# Designing a minibinder against 40S ribosomal protein S12

The target is 40S ribosomal protein S12 from Dikarya: MSDGEEPTNTEVAAAEEVEVSEDATAPSGGSMSVLDALKGVLKIALIHDGLARGLREASKALDRRQAHMCVLNEACEEEAYKKLVVALCGEHKIPLIKVPDGKQLGEWAGLCQIDREGNARKVVNCSCVVVKDWGEESQERSVLLNYFQTEQ

The starting design is a 70-residue minibinder: QDSYLMSEAEEDQLEPEEYEETIAEIRRNIRFVQRMKSTDPRIRRYIEDFIRALRRILRRFIRKYRRKLQ

This is the structural model for those sequences.
């Protein structure tokens, strides 16, 4: 006498409308953190050598239309560079996410060394990262793609 | 890489080899940006502004490097 299968619970993340964005170009609209999804996407792309990291590599990928998406450090003090990146993304219709912390972006993009305690050492400040190759499919990628479609 | 977009306190901590690598990277960036082919006048203006910024940064790193060699 066997009564079938145990159900697997999948909880829907609470969808709260959060209206606040510190940066003018990165509104938060979903319940799952866009930044958490971004971190996962960058990690997978890094493993597959799919990132262009830093001013030259990222600008080159944008100019050559090799980019699937772009991540810009809003705290970058070089306004001329930020304006250039935004304009290139607009010209090529490349989705753009702005993040507030260049050291955090550098860490997510692998521009660091990890010590014994799991702490990042020698983290390089990163102004821009471009995803040229997503690598494998992931939940994080799906979240980002949905975000780009929802935040017109 | 963006090794040259750090705080000035971090810039002062660089070893001589790191200055040399950073200076070379800035020069490579200048060459790349000079070769960008966009015809959009707004993008070309941003390119010119960025080259100017890179040259300013390059001069700063060269000055700091020379000071370290004293």
């Amino acid at each position: 006498m066997s009564d079938g299968e145990e159900p697997t619970n999948t909880e829907v993340a609470a969808a709260e409308e959060v209206e606040v964005s510190e940066d003018a170009t990165a509104p938060s609209g979903g319940s799952m953190s866009v930044l958490d999804a971004l971190k996962g996407v960058l990690k997978i792309a890094l493993i597959h050598d799919g990132l262009a990291r830093g001013l030259r590599e990222a600008s080159k990928a944008l100019d050559r239309r090799q980019a699937h998406m772009c991540v810009l450090n809003e705290a970058c003090e070089e306004e001329a560079y930020k304006k250039l990146v935004v304009a290139l993304c607009g010209e090529h219709k490349i989705p753009l996410i702005k993040v507030p912390d260049g050291k955090q972006l550098g860490e997510w993009a692998g521009l660091c060394q990890i010590d014994r305690e799991g702490n990042a050492r020698k983290v390089v400040n990163c102004s821009c990262v471009v995803v040229k190759d997503w690598g494998e499919e992931s939940q994080e990628r799906s979240v980002l793609l949905n975000y780009f479609q929802t935040e017109q | 890489q963006d090794s040259y977009l750090m705080s000035e306190a971090e810039e002062d901590q660089l070893e001589p080899e790191e200055y040399e690598e950073t200076i070379a990277e800035i020069r490579r960036n200048i060459r790349f940006v000079q070769r960008m082919k966009s015809t959009d006048p707004r993008i070309r203006r941003y390119i010119e502004d960025f080259i100017r910024a890179l040259r300013r940064i390059l001069r700063r790193f060269i000055r700091k490097y020379r000071r370290k060699l004293q």

The site is largely helical. It includes the target's hydrophobic Leu55, Tyr81, Leu84, Ala87 and Leu88, along with charged Arg56, Asp63, Glu78, Lys83 and Glu91. The binder meets it mainly through its N-terminal loop, helices 2 and 3, and the loop joining them. All structures and outcomes here come from computation, not from experiment. Each variant is compared with the working design, the best one up to that point.

## 1. Y46W

Tyr46, in binder helix 3, rests against the target's Lys83, Leu84 and Ala87. What does a larger ring do here?

Predicted binding is much weaker. Trp46 keeps Lys83 and Ala87 but loses Leu84, and its bulk probably fits this surface poorly.

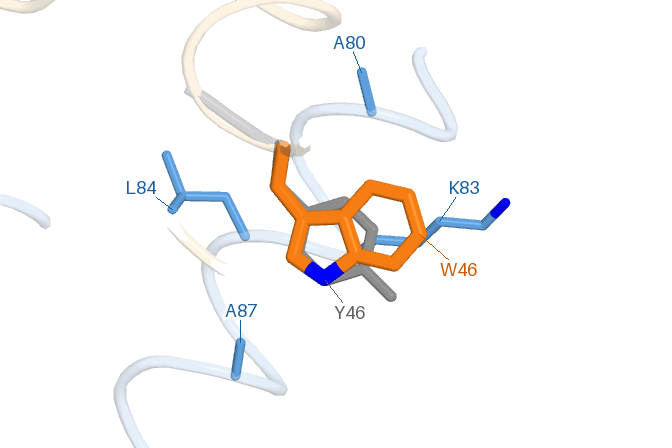
Y46W beside target Ala80, Lys83, Leu84 and Ala87, with the old side chain gray, the new one orange and target residues blue. Here and below, any dashes link polar atoms that lie close in one sampled model; the description keeps to bonds found in a majority of the models.

## 2. D49E

Asp49, also in helix 3, only grazes the target's Ala80. Does a longer acid make a difference?

The change is predicted to be harmless. Glu49 brushes target Ala80 and Lys83, apparently too lightly to matter, and Asp49 stays.

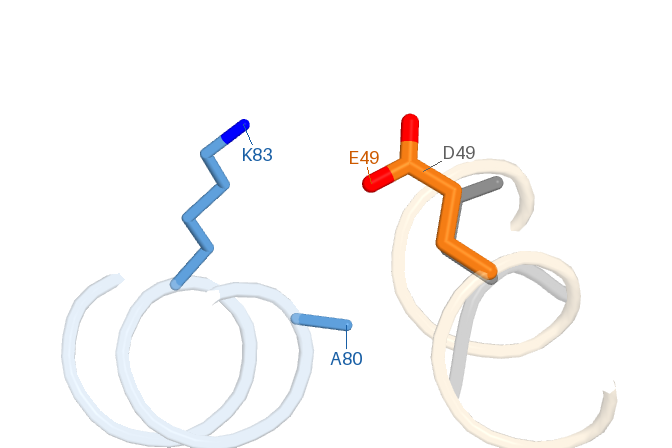
D49E with target Ala80 and Lys83.

## 3. D49N

What if that same Asp49, at the edge of target Ala80, becomes a neutral amide?

This is expected to help, and the variant becomes the working design. Asn49 still only skims Ala80, but binder Phe50 now meets that residue and binder Ala53 meets target Glu78. Shedding a negative charge, which Glu49 retained, may let the helix settle near the acidic Glu78.

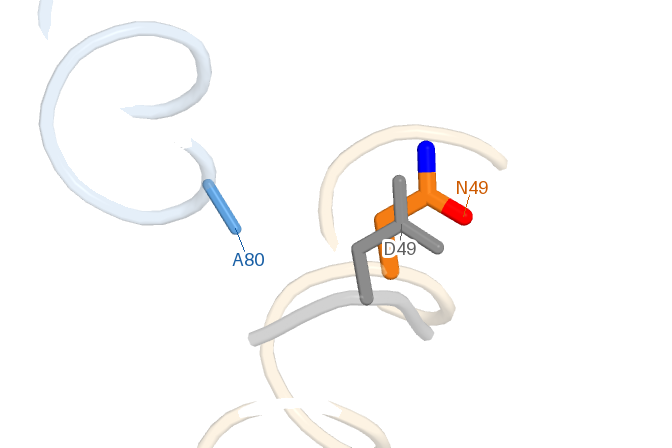
D49N with target Ala80.

## 4. F50P

Phe50, in helix 3, lies against the target's Leu55, Glu78, Ala80 and Tyr81. How does proline fare in its place?

Predicted binding falls sharply. Pro50 touches target Ala80, Tyr81 and Leu84 but gives up Leu55 and Glu78, and nearby contacts rearrange. Proline lacks a backbone NH, so it probably strains the helix while filling less space.

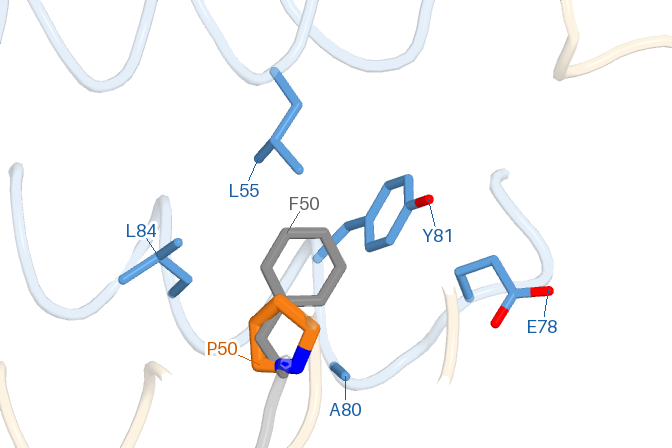
F50P with target Leu55, Glu78, Ala80, Tyr81 and Leu84.

## 5. A53S

Ala53, in helix 3, sits against the target's Glu78. What happens when it gains a hydroxyl?

The change is expected to hurt. Ser53 hydrogen-bonds to Glu78, but the salt bridge from the binder's Arg56 to Glu78 disappears, which looks like a poor trade.

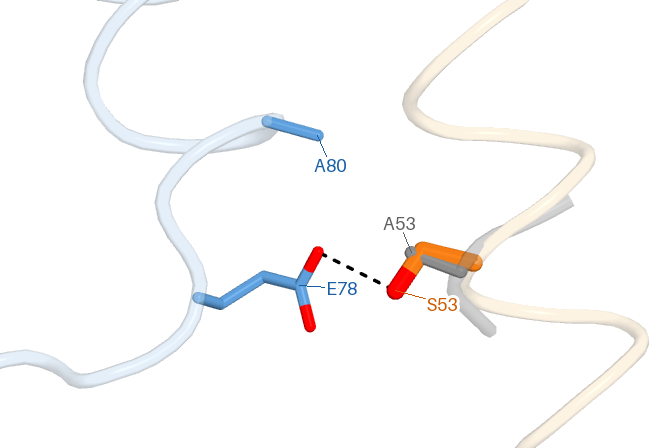
A53S with target Glu78 and Ala80.

## 6. I43Q

Ile43, in the binder loop before helix 3, contacts the target's Ala87 and Leu88. Can polar glutamine do the same job?

It is predicted to be very harmful. The complex cannot be modelled reliably, so no new contacts can be described. Most likely this greasy patch needs a nonpolar partner.

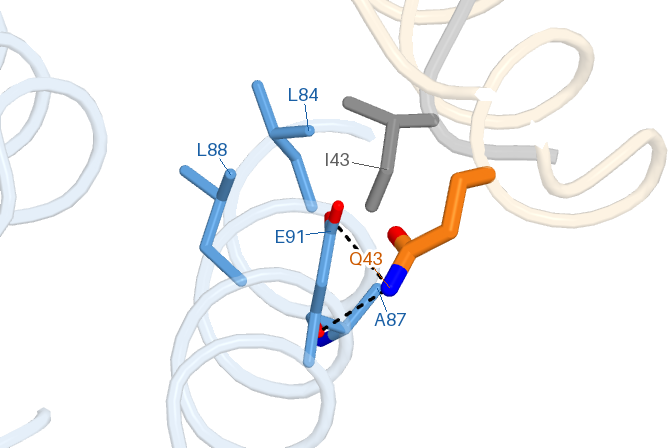
I43Q with target Leu84, Ala87, Leu88 and Glu91.

## 7. Y46T

Binder Tyr46 spans target Lys83, Leu84 and Ala87. How does a small, branched residue compare?

Predicted binding is weaker. Thr46 retains Lys83 and Leu84 but misses Ala87, and binder Asp2 loses some contact with target Ser127. Threonine's short reach and modest taste for helices may both contribute.

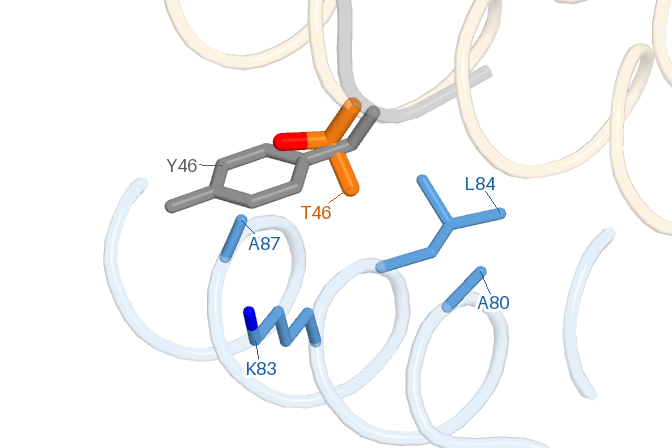
Y46T with target Ala80, Lys83, Leu84 and Ala87.

## 8. Y4I

Tyr4, in the binder's N-terminal loop, leans on the target's Leu55. Does it matter whether this side chain is aromatic?

Predicted binding is about the same, so Tyr4 remains. Ile4 also meets Leu55, suggesting that either hydrophobic shape serves.

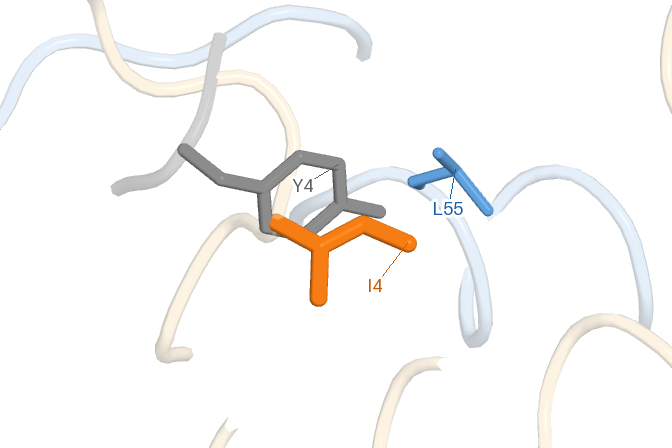
Y4I with target Leu55.

## 9. A53K

Binder Ala53 adjoins the target's acidic Glu78. What comes of placing a positive charge there?

This is expected to hurt badly. Lys53 touches Glu78 without forming a salt bridge, while binder Arg56 loses its own and binder Asp2 loses some contact with target Ser127. Lysine may crowd or repel the arginine, undoing the same pairing that serine did.

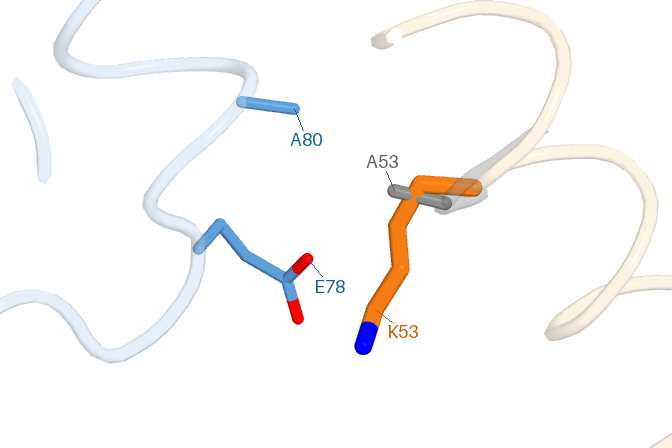
A53K with target Glu78 and Ala80.

## 10. N29D

Asn29, in binder helix 2, touches the target's Leu55 in the working design. What does an acid of the same size do?

The change is predicted to be helpful and is carried forward. Asp29 keeps Leu55 and forms a salt bridge with the target's Arg56, although binder Tyr4 slips off Leu55. Charge complementarity is the likely reason.

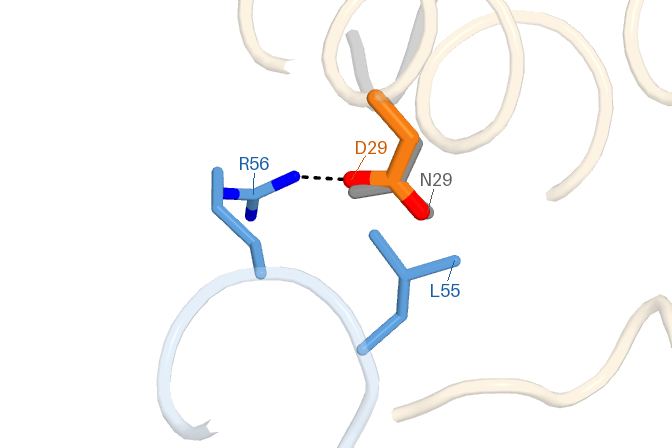
N29D with target Leu55 and Arg56.

## 11. D40Y

Asp40, in the binder loop after helix 2, makes only slight contact with the target's Glu91. How is a large aromatic received?

Predicted binding is stronger, and Tyr40 joins the working design. It lies against target Leu88, Glu91 and His92 and hydrogen-bonds to Asp63 and His92, probably a better match than one acid beside another.

Contacts also shift elsewhere. Binder Asp2 trades its hydrogen bond to target Ser127 for one to Tyr81, and Asp29 loses both Leu55 and its salt bridge.

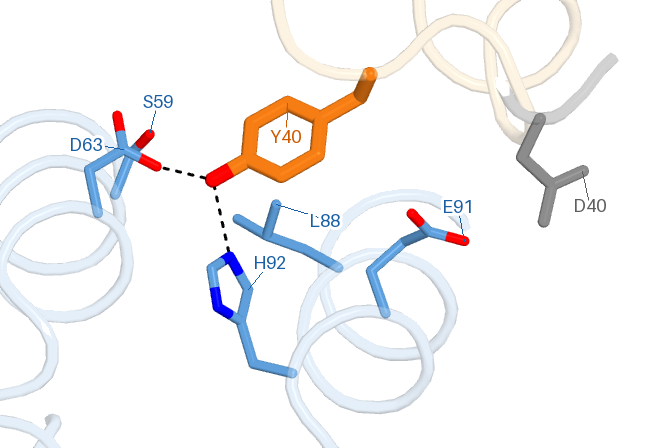
D40Y with target Ser59, Asp63, Leu88, Glu91 and His92, the old binder laid onto the new pose.

## 12. I57N

Ile57, in helix 3, now just brushes the target's Glu78. What would a polar amide bring?

The change is predicted to be harmful. Asn57 hydrogen-bonds to target Tyr81, but binder Asp2 loses Tyr81 and returns to Ser127, and binder Leu5 leaves target Glu78. The new bond seems to displace an existing one.

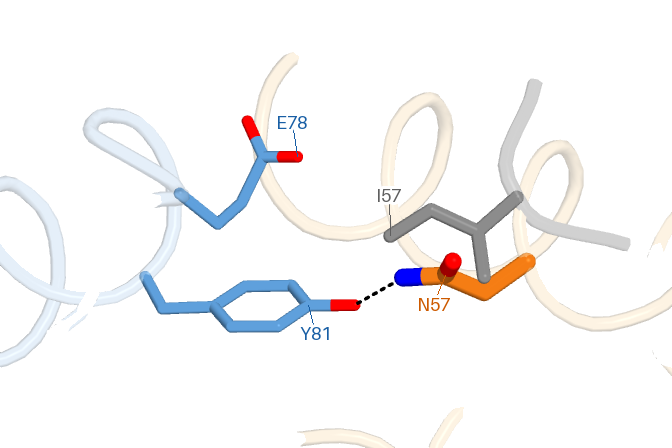
I57N with target Glu78 and Tyr81.

## 13. Y46L

Binder Tyr46 still covers target Lys83, Leu84 and Ala87. Where does a medium-sized aliphatic residue leave things?

Predicted binding hardly changes, and Tyr46 stays. Leu46 only skims Lys83 and Ala87, while binder Met36 picks up target Leu84. Contacts alone do not explain why leucine fares better than tryptophan or threonine, though it is compact and suits a helix.

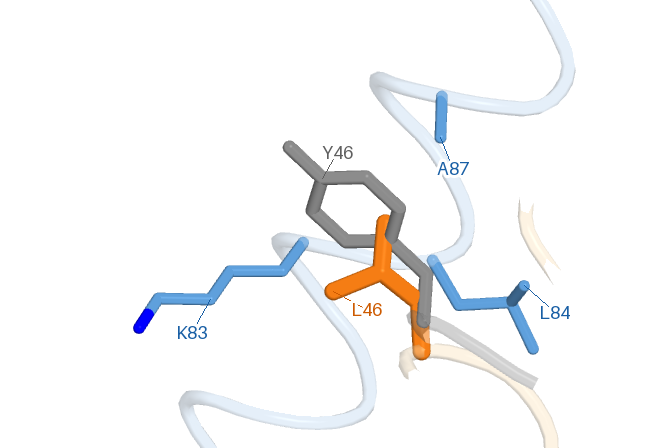
Y46L with target Lys83, Leu84 and Ala87.

## 14. I47L

Ile47, in helix 3, is in faint contact with the target's Leu84. Does moving its branch point matter?

The swap is predicted to be harmless and is not kept. Leu47 sits more fully against Leu84, perhaps adding little because its neighbors already cover that residue.

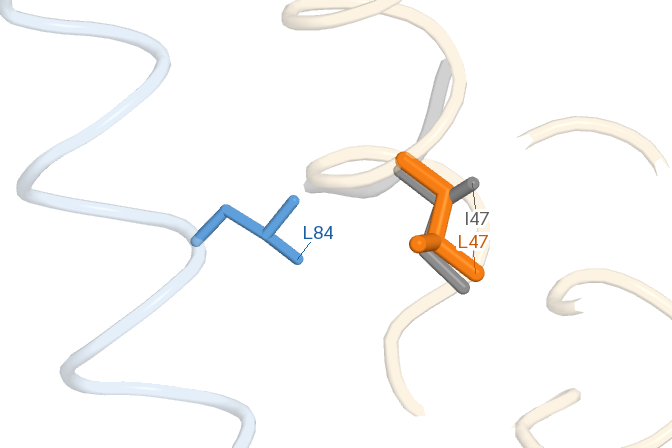
I47L with target Leu84.

## 15. T39V

Thr39, in helix 2, grazes the target's Asp63. What follows from replacing its hydroxyl with a methyl?

No real effect is predicted, so Thr39 remains. Val39 touches Asp63 just as lightly, suggesting a peripheral position.

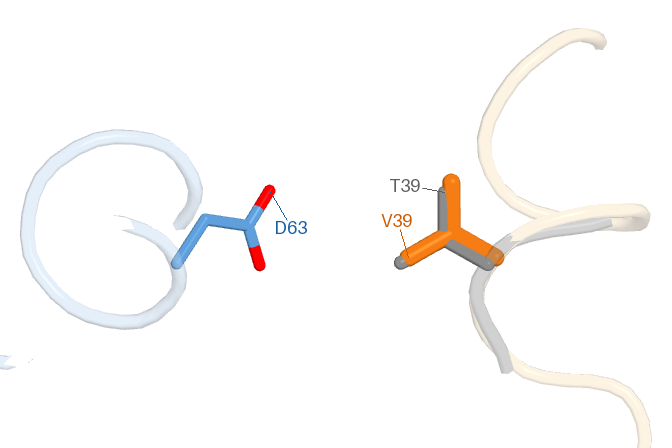
T39V with target Asp63.

## 16. A53E

Binder Ala53 still rests on target Glu78. How do two acids fare side by side?

The change is predicted to be harmless, and Ala53 stays. Glu53 brings a like charge near Glu78 but gains contact with target Ala80. Unlike serine and lysine, it spares binder Arg56's salt bridge, which may be what counts.

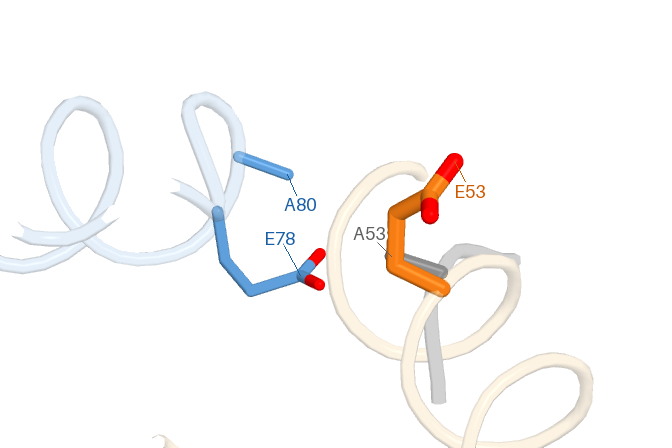
A53E with target Glu78 and Ala80.

## 17. F50M

Binder Phe50 now contacts target Leu55, Ala80, Tyr81 and Leu84. Can flexible methionine stand in for the ring?

Predicted binding holds level, and Phe50 is retained. Met50 keeps all but Leu55, and binder Met36 gains target Leu84. Since proline also lost Leu55, its large penalty more likely reflects helix strain or lost bulk.

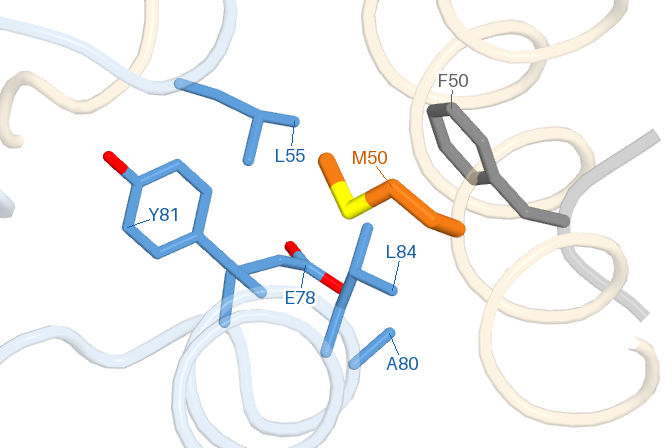
F50M with target Leu55, Glu78, Ala80, Tyr81 and Leu84.

## The final design

The best design overall carries N29D+D40Y+D49N: QDSYLMSEAEEDQLEPEEYEETIAEIRRDIRFVQRMKSTYPRIRRYIENFIRALRRILRRFIRKYRRKLQ

Its predicted binding is much stronger than the starting design's, and its interface is modelled with confidence.

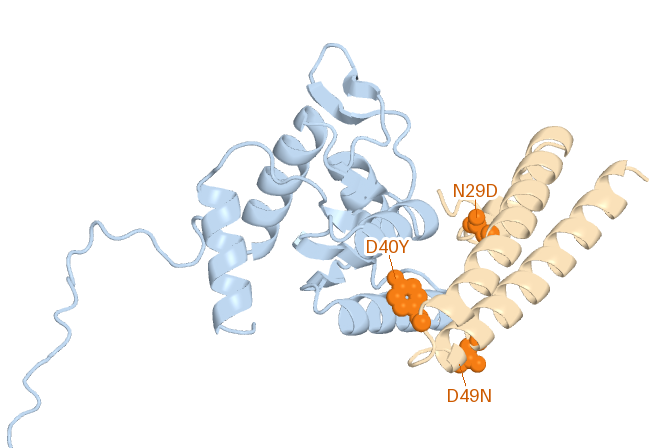
The final complex, with the target pale blue, the binder pale orange and side chains that differ from the start as orange spheres.

## What this target wants

The predictions favor hydrophobic cover for the target's Ala80, Tyr81, Leu84, Ala87 and Leu88. In the binder, that means isoleucine at 43, tyrosine or leucine at 46, and phenylalanine or methionine at 50. Tyrosine at 40 extends the cover and hydrogen-bonds to target Asp63 and His92. Binder Phe32 and Met36 also line the interface but were never varied.

Among the polar positions, they favor neutral asparagine at 49 and preserving the salt bridge from binder Arg56 to target Glu78, with alanine or glutamate at 53. Aspartate is favored at 29, though its salt bridge is absent from the final model. Positions 4, 39 and 47 accept the conservative changes tried.

They argue against glutamine at 43, tryptophan or threonine at 46, proline at 50, serine or lysine at 53, and asparagine at 57. In these models, a new hydrogen bond can be a net loss when it displaces an existing pairing.